# Reading side-chain changes in a minibinder for a predicted ABC-type ATPase

The target is a predicted ABC-type ATPase from Thermomonosporaceae, possibly just one domain of it: MSVLTVVVGPPCSGKTTYVQAHAQDGDIVIDLDLIAQALGSPVTHGHADAITRTAQAARRAAITTAIRQHHRGARVWIVECDPSRQRRAEYHRAGARFVPMQASRAELHRRAADRPPHWHTLIDQQLARQSPQTHDRDARTTRTGRW

The starting design is a 79-residue minibinder: GRRERVRRAVDRFWEEVRPRLGARATTILFAIFALVQWSDDPERVLDEALERAERGNPDSRSVRPYLVALRRRVRRAAS

Predicted starting complex, target first:
Amino acid sequence: MSVLTVVVGPPCSGKTTYVQAHAQDGDIVIDLDLIAQALGSPVTHGHADAITRTAQAARRAAITTAIRQHHRGARVWIVECDPSRQRRAEYHRAGARFVPMQASRAELHRRAADRPPHWHTLIDQQLARQSPQTHDRDARTTRTGRW
Amino acid sequence: GRRERVRRAVDRFWEEVRPRLGARATTILFAIFALVQWSDDPERVLDEALERAERGNPDSRSVRPYLVALRRRVRRAAS
């Protein structure tokens, strides 16, 4: 009944679109950019440092609470770019399913053309950390990367 | 203690309002409620969130009434 879903992928990989297509009314969605906007950010990306710090604190508290709500029967979606090994382990212990979002390097950079310039660096860094299977078009897997 | 009363008040109000929320408002309010609930100074955090929501985009303004109602409940629980 309740499902904890962690949607994972580099910037511009389609995470938000995936969640929007699948989440239902009443589902809890944890997304850093939406939290920053709720805290008054006037932009969709590239938030001011003070807003980003507060949004990150809120996100940390929200993830902990969302896992409790999942155990009480809530459907939960968590948007992650590149979660730490420790955070991945927490999600696994909570029974999360992972949805890896993938796109070619060229497609990610094309999508990032109108985003903050440092996103191109983030995309490249994250792709360099991922295993070759994660970039393979045939490697649509429910197992998240070998992090 | 005072902190425990505030935490319970936030949790009860969340359960009261969440059935009435659409997906976007749920996403926004859940994160703010969690931050307030577990803060060392929930009244200050909530006052700051309200101030930012008043200056923010339409989404943050749309959740403001729930934040005002939460502030009332937090203040009552903390007294």

The site is mostly helical and nonpolar. One target stretch supplies Leu34, Ile35, Gln37, Ala38 and Leu39, and an alanine-rich stretch runs from Ala50 to Arg68. Beside them lies a strand carrying Ile28, Val29 and Ile30. The binder meets this surface mainly with its second helix.

Every structure and outcome here is a prediction, with no binding measurements behind it. Each candidate is built on and compared with the baseline, meaning the best design so far.

## 1. Phe30→Met

With Phe30→Met, the binder is predicted to bind much more weakly. In the baseline, this ring on the second helix bridges the target's strand residues Ile28 and Ile30 and its helical residues Ala62, Thr65, Ala66 and Gln69. The methionine version has no reliable placement on the target. Methionine is also hydrophobic, but a slim, flexible chain probably cannot replace a broad, rigid ring here.

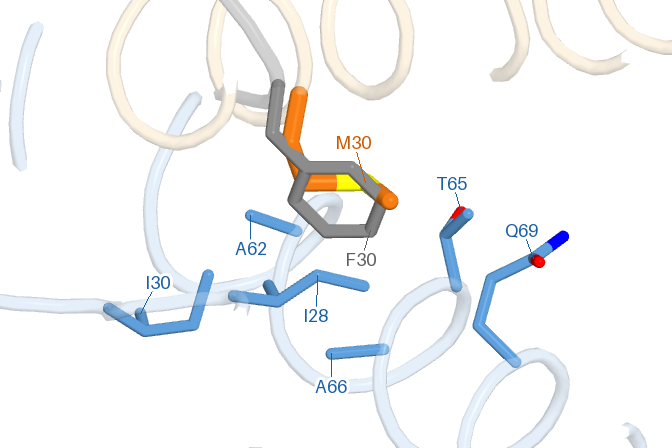
Binder Phe30→Met, with the old side chain in gray, the new one in orange, and target residues including Ile28, Ile30, Ala62 and Thr65 in blue. Here and below, any dashes link polar atoms that lie close in one sampled model; the discussion ignores those that don't recur across predictions.

## 2. Phe30→Ala and Ser60→Leu

Combining Phe30→Ala with Ser60→Leu gives a large predicted loss. Alanine removes the ring spanning the target's strand and helix, while leucine enlarges a fourth-helix residue that sits against target Ala38. No dependable complex emerges. Losing the ring is a plausible cause given candidate 1, although the two changes cannot be separated.

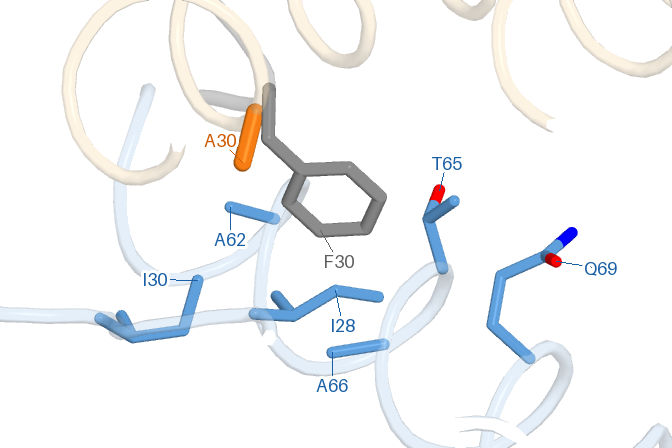
Binder Phe30→Ala beside target Ile28, Ile30, Ala62, Thr65, Ala66 and Gln69.

## 3. Leu35→Val

Leu35→Val reduces predicted binding. The binder's leucine extends from the second helix to target Ala57 and Ala58, whereas the valine version's binding arrangement is uncertain. Alanines protrude very little, so a partner needs some reach to cover them. Valine may be too short, and its branching next to the backbone is less comfortable in a helix.

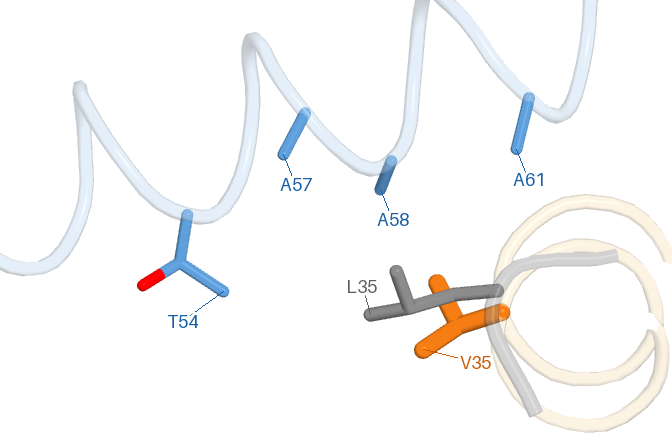
Binder Leu35→Val near target Thr54, Ala57, Ala58 and Ala61.

## 4. Leu35→Gly

The modelled interaction gets much weaker with Leu35→Gly. No side chain remains to cover target Ala57 and Ala58, and the binder finds no convincing position. Glycine also tends to loosen helices. The penalty exceeds valine's, consistent with this position needing both nonpolar bulk and a steady backbone.

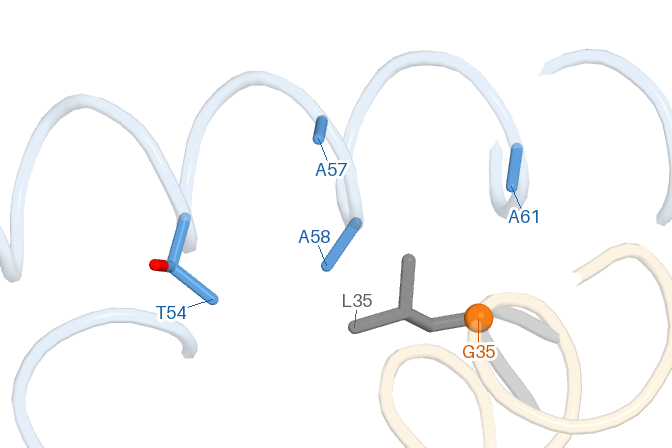
Binder Leu35→Gly, superimposed on the baseline's pose, near target Thr54, Ala57, Ala58 and Ala61.

## 5. Ala34→Val

Ala34→Val is predicted to be very harmful. The binder's alanine lies against target Ala61 and Ala62, and with valine the complex cannot be modelled reliably. Alanine facing alanine lets helices approach closely, so the extra methyl groups may hold them apart. More hydrophobic surface helps only where there is room for it.

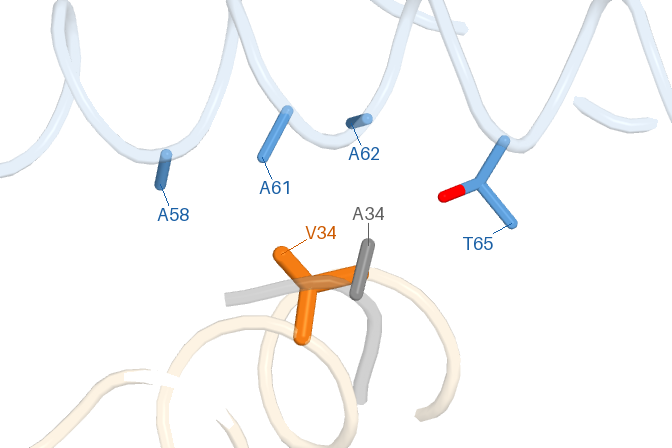
Binder Ala34→Val opposite target Ala58, Ala61, Ala62 and Thr65.

## 6. Phe30→Ile

Predicted binding is sharply reduced by Phe30→Ile. The ring's contacts around target Ile28, Ile30 and Ala62 give way to an uncertain placement. Isoleucine is strongly hydrophobic, but shorter and not flat. Together with methionine, it suggests that this spot selects for the ring's size and shape. The starting design is still the baseline.

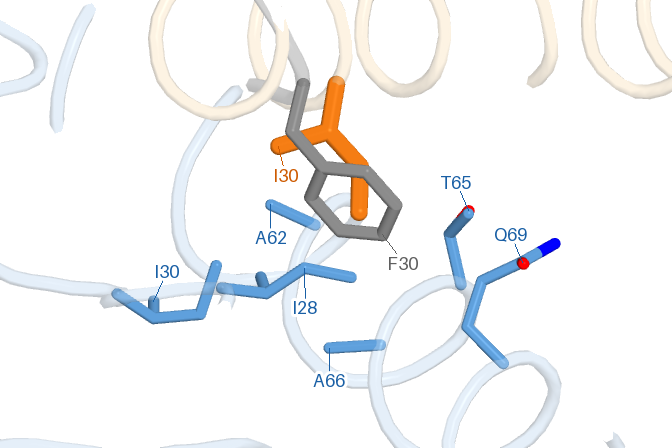
Binder Phe30→Ile among target Ile28, Ile30, Ala62, Thr65, Ala66 and Gln69.

## 7. Ile32→Phe and Arg52→Trp

With Ile32→Phe and Arg52→Trp, the binder is predicted to bind more tightly. Both original residues touch target Leu39, from the second and third helices respectively. Phe32 keeps that contact. Trp52 rests against target Ala38 and Leu39 and hydrogen-bonds to their backbone, while binder Ser60 loses its contact with Ala38.

Aromatic side chains plausibly cover this nonpolar patch better than the original pair, which includes a charged arginine. Neither change can be credited alone, and both enter the new baseline.

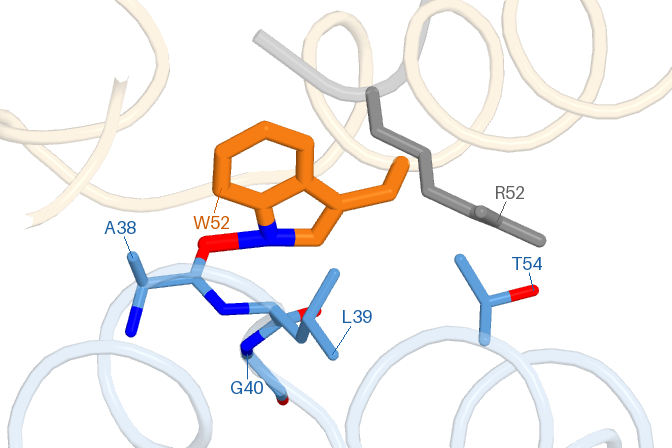
Binder Arg52→Trp beside target Ala38, Leu39, Gly40 and Thr54.

## 8. Leu35→Tyr and Asn57→Trp

Leu35→Tyr together with Asn57→Trp gives a predicted loss. Tyrosine still meets target Ala57 and Ala58. In a binder loop, Asn57's hydrogen bond to the backbone of target Gln37 is replaced by one from tryptophan to the backbone of Ala38, with added contact against Ala38 and Gly40. Binder Trp52 also reaches target Ile51.

These contacts look reasonable and do not explain the result. Either change could be responsible, and neither is kept.

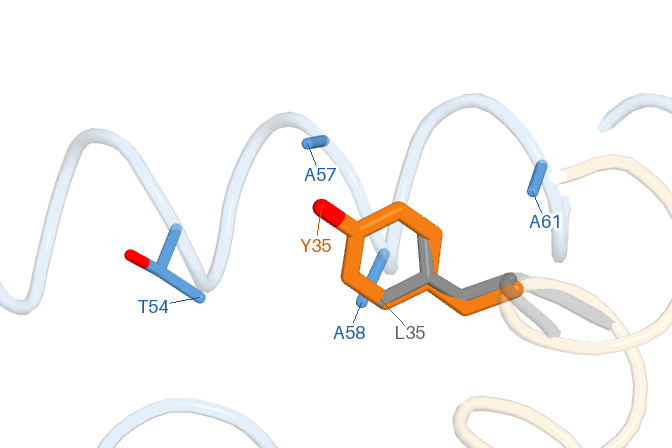
Binder Leu35→Tyr near target Thr54, Ala57, Ala58 and Ala61.

## 9. Trp52→Leu

Trp52→Leu makes the modelled interaction much stronger. Tryptophan's backbone hydrogen bonds to target Ala38 and Leu39 disappear. Leucine keeps contact with Leu39 and extends it to target Ala50, Ile51 and Thr54. Elsewhere, binder Phe32 gains target Ile35 and Ala58, and binder Ile28 gains target Leu34.

The smaller side chain seems to fit between the target's helices and let the neighboring binder residues settle closer. That fit apparently outweighs the lost hydrogen bonds. The baseline now carries Phe32 and Leu52.

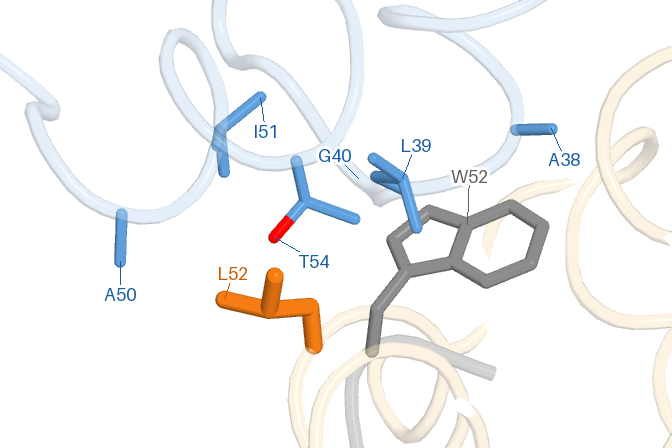
Binder Trp52→Leu among target Ala38, Leu39, Gly40, Ala50, Ile51 and Thr54.

## 10. Ala34→Glu and Ser60→Asn

The pair Ala34→Glu and Ser60→Asn is predicted to bind far more weakly. Where alanine touches target Ala61, glutamate also reaches Ala62 and Thr65, hydrogen-bonding to the latter. Asparagine turns serine's marginal contact with target Ala38 into a closer one with a backbone hydrogen bond. However, binder Arg24 loses its hydrogen bond to target Gln37, and binder Asp59 leaves Ala38.

A larger, charged residue in the tight space at binder position 34 may be costly, in keeping with the valine result, but this candidate does not isolate it.

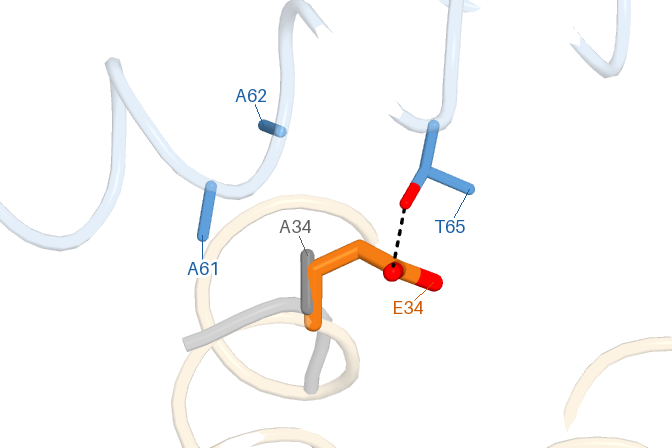
Binder Ala34→Glu opposite target Ala61, Ala62 and Thr65.

## 11. Phe32→His

Phe32→His produces a large predicted loss. Phenylalanine nestles against target Ile35, Leu39 and Ala58, while histidine only grazes Ala38. The binder shifts, and its Ile28, Ala31 and Leu35 lose target Leu34, Ala58 and Ala57 respectively.

New contacts do not compensate, including a salt bridge from binder Asp11 to target Arg72 and binder Trp14 against target Ile28. Histidine's smaller, polar ring probably suits this hydrocarbon patch poorly.

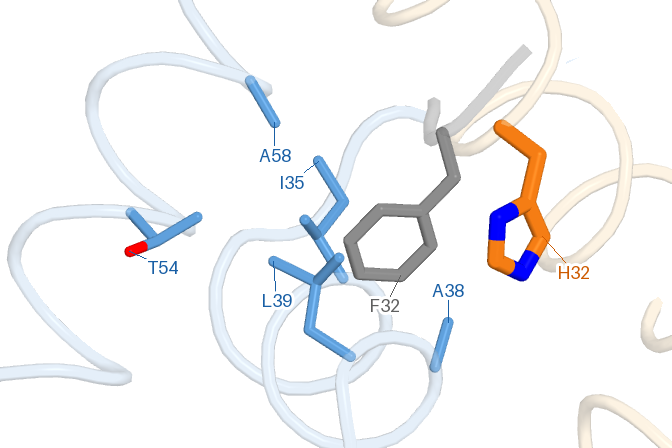
Binder Phe32→His near target Ile35, Ala38, Leu39, Thr54 and Ala58.

## 12. Phe32→Ala and Ala49→Met

Predicted binding is reduced with Phe32→Ala and Ala49→Met. Alanine makes no lasting target contact, giving up the ring's hold on Ile35, Leu39 and Ala58. On the third helix, methionine makes fuller contact with target Leu39 than Ala49 does. It may replace part of the missing nonpolar surface, but its own effect is untested.

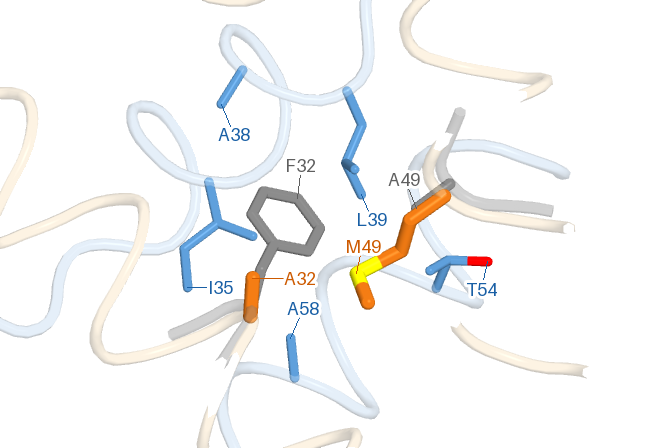
Binder Phe32→Ala and Ala49→Met, with target Ile35, Ala38, Leu39, Thr54 and Ala58.

## 13. Leu35→Arg and Ser60→Asn

Together, Leu35→Arg and Ser60→Asn are predicted to be very harmful. The baseline has leucine over target Ala57 and Ala58 and serine just brushing Ala38, but this variant has no trustworthy bound arrangement. Those alanine side chains offer nothing to balance arginine's charge, which may explain the result. Asn60 could also contribute, since it features in candidate 10's large predicted loss too.

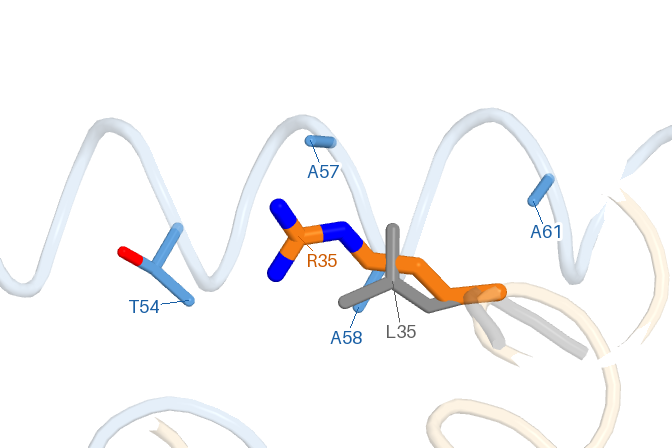
Binder Leu35→Arg near target Thr54, Ala57, Ala58 and Ala61.

## 14. Ala31→Ile and Leu52→Ala

With Ala31→Ile and Leu52→Ala, the modelled interaction gets far weaker. On the second helix, isoleucine keeps Ala31's contact with target Ile35 but loses Ala58. Ala52 gives up target Leu39, Ala50, Ile51 and Thr54, and scarcely reaches Ala38.

The binder moves, gaining the salt bridge between its Asp11 and target Arg72. Its Thr27 and Ile28 leave target Leu34, and its Arg24 no longer bonds to Gln37. Crowding at position 31, a gap at position 52, or both could be responsible.

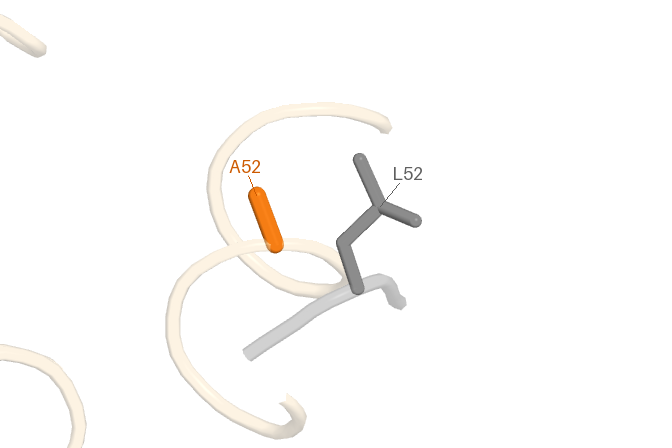
Binder Leu52→Ala, with the baseline superimposed on the new pose and no target residue near enough to draw.

## 15. Arg24→Trp and Thr27→Glu

Arg24→Trp with Thr27→Glu leaves predicted binding essentially unchanged. Both sit early in the second helix. Tryptophan loses arginine's hydrogen bond to target Gln37 and finds no stable partner, while glutamate keeps threonine's contact with target Val29 but loses Leu34.

Binder Thr26 gains contacts with target Gly26 and Ile28 and a hydrogen bond to the backbone of Asp27. Binder Ile28 and Asp59 lose target Ala38, and Phe32 loses Ala58. These shifts may roughly cancel, suggesting an adaptable edge of the interface. The baseline stays as it is.

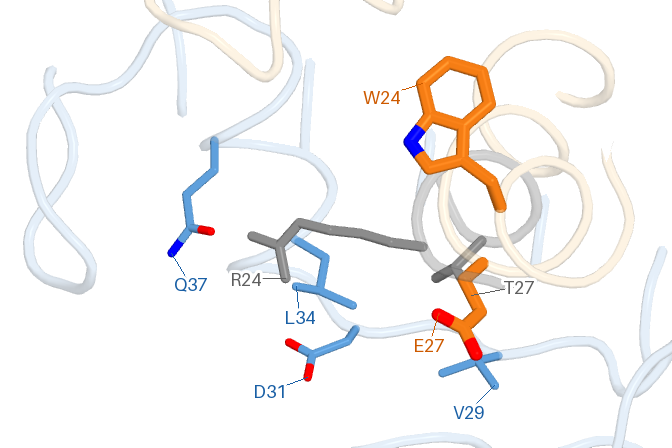
Binder Thr27→Glu and Arg24→Trp near target Val29, Asp31, Leu34 and Gln37.

## 16. Phe32→Tyr and Leu52→Phe

Making both Phe32→Tyr and Leu52→Phe greatly reduces predicted binding. The baseline residues share target Leu39, with Phe32 also meeting Ile35 and Ala58, and Leu52 meeting Ala50, Ile51 and Thr54. The variant cannot be placed with any certainty. Tyrosine may bury a hydroxyl without a partner, and phenylalanine may fit position 52 less well than leucine, as tryptophan seems to. Their separate effects are unknown.

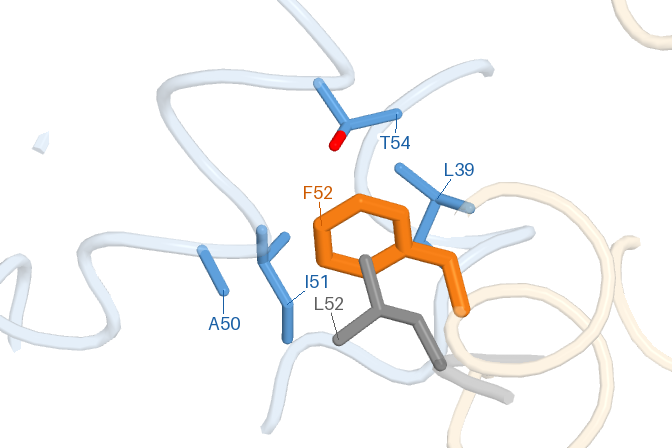
Binder Leu52→Phe, superimposed on the baseline's pose, beside target Leu39, Ala50, Ile51 and Thr54.

## The best design and what the target wants

Candidate 9 is the best overall: GRRERVRRAVDRFWEEVRPRLGARATTILFAFFALVQWSDDPERVLDEALELAERGNPDSRSVRPYLVALRRRVRRAAS

It differs from the start by Ile32→Phe and Arg52→Leu, is predicted to bind much more tightly, and has a confidently modelled interface.

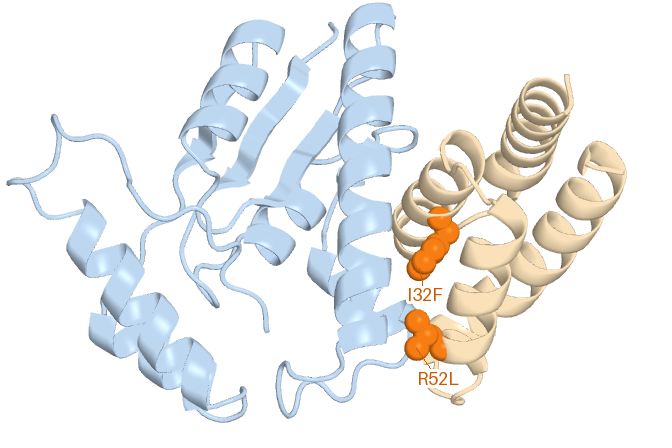
The final complex, with the target in pale blue, the binder in pale orange, and side chains that differ from the start as orange spheres.

The predictions favor a closely fitted nonpolar face. On the binder's second helix, they favor Phe30 bridging the target's strand and helix, Phe32 against target Ile35, Leu39 and Ala58, and Leu35 covering target Ala57 and Ala58. From the third helix, Leu52 is preferred between target Leu39 and the Ala50, Ile51 and Thr54 patch.

Small side chains are favored where the helices meet, at binder Ala34 and, less certainly, Ala31. The edge around binder positions 24 and 27 appears more tolerant, although only one pair of changes tests it.

The predictions argue against replacing the Phe30 ring with an aliphatic chain, shortening Leu35, enlarging Ala34, or putting polar groups into the nonpolar center. Extra hydrogen bonds or a peripheral salt bridge do not rescue the candidates that gain them at the expense of this fit.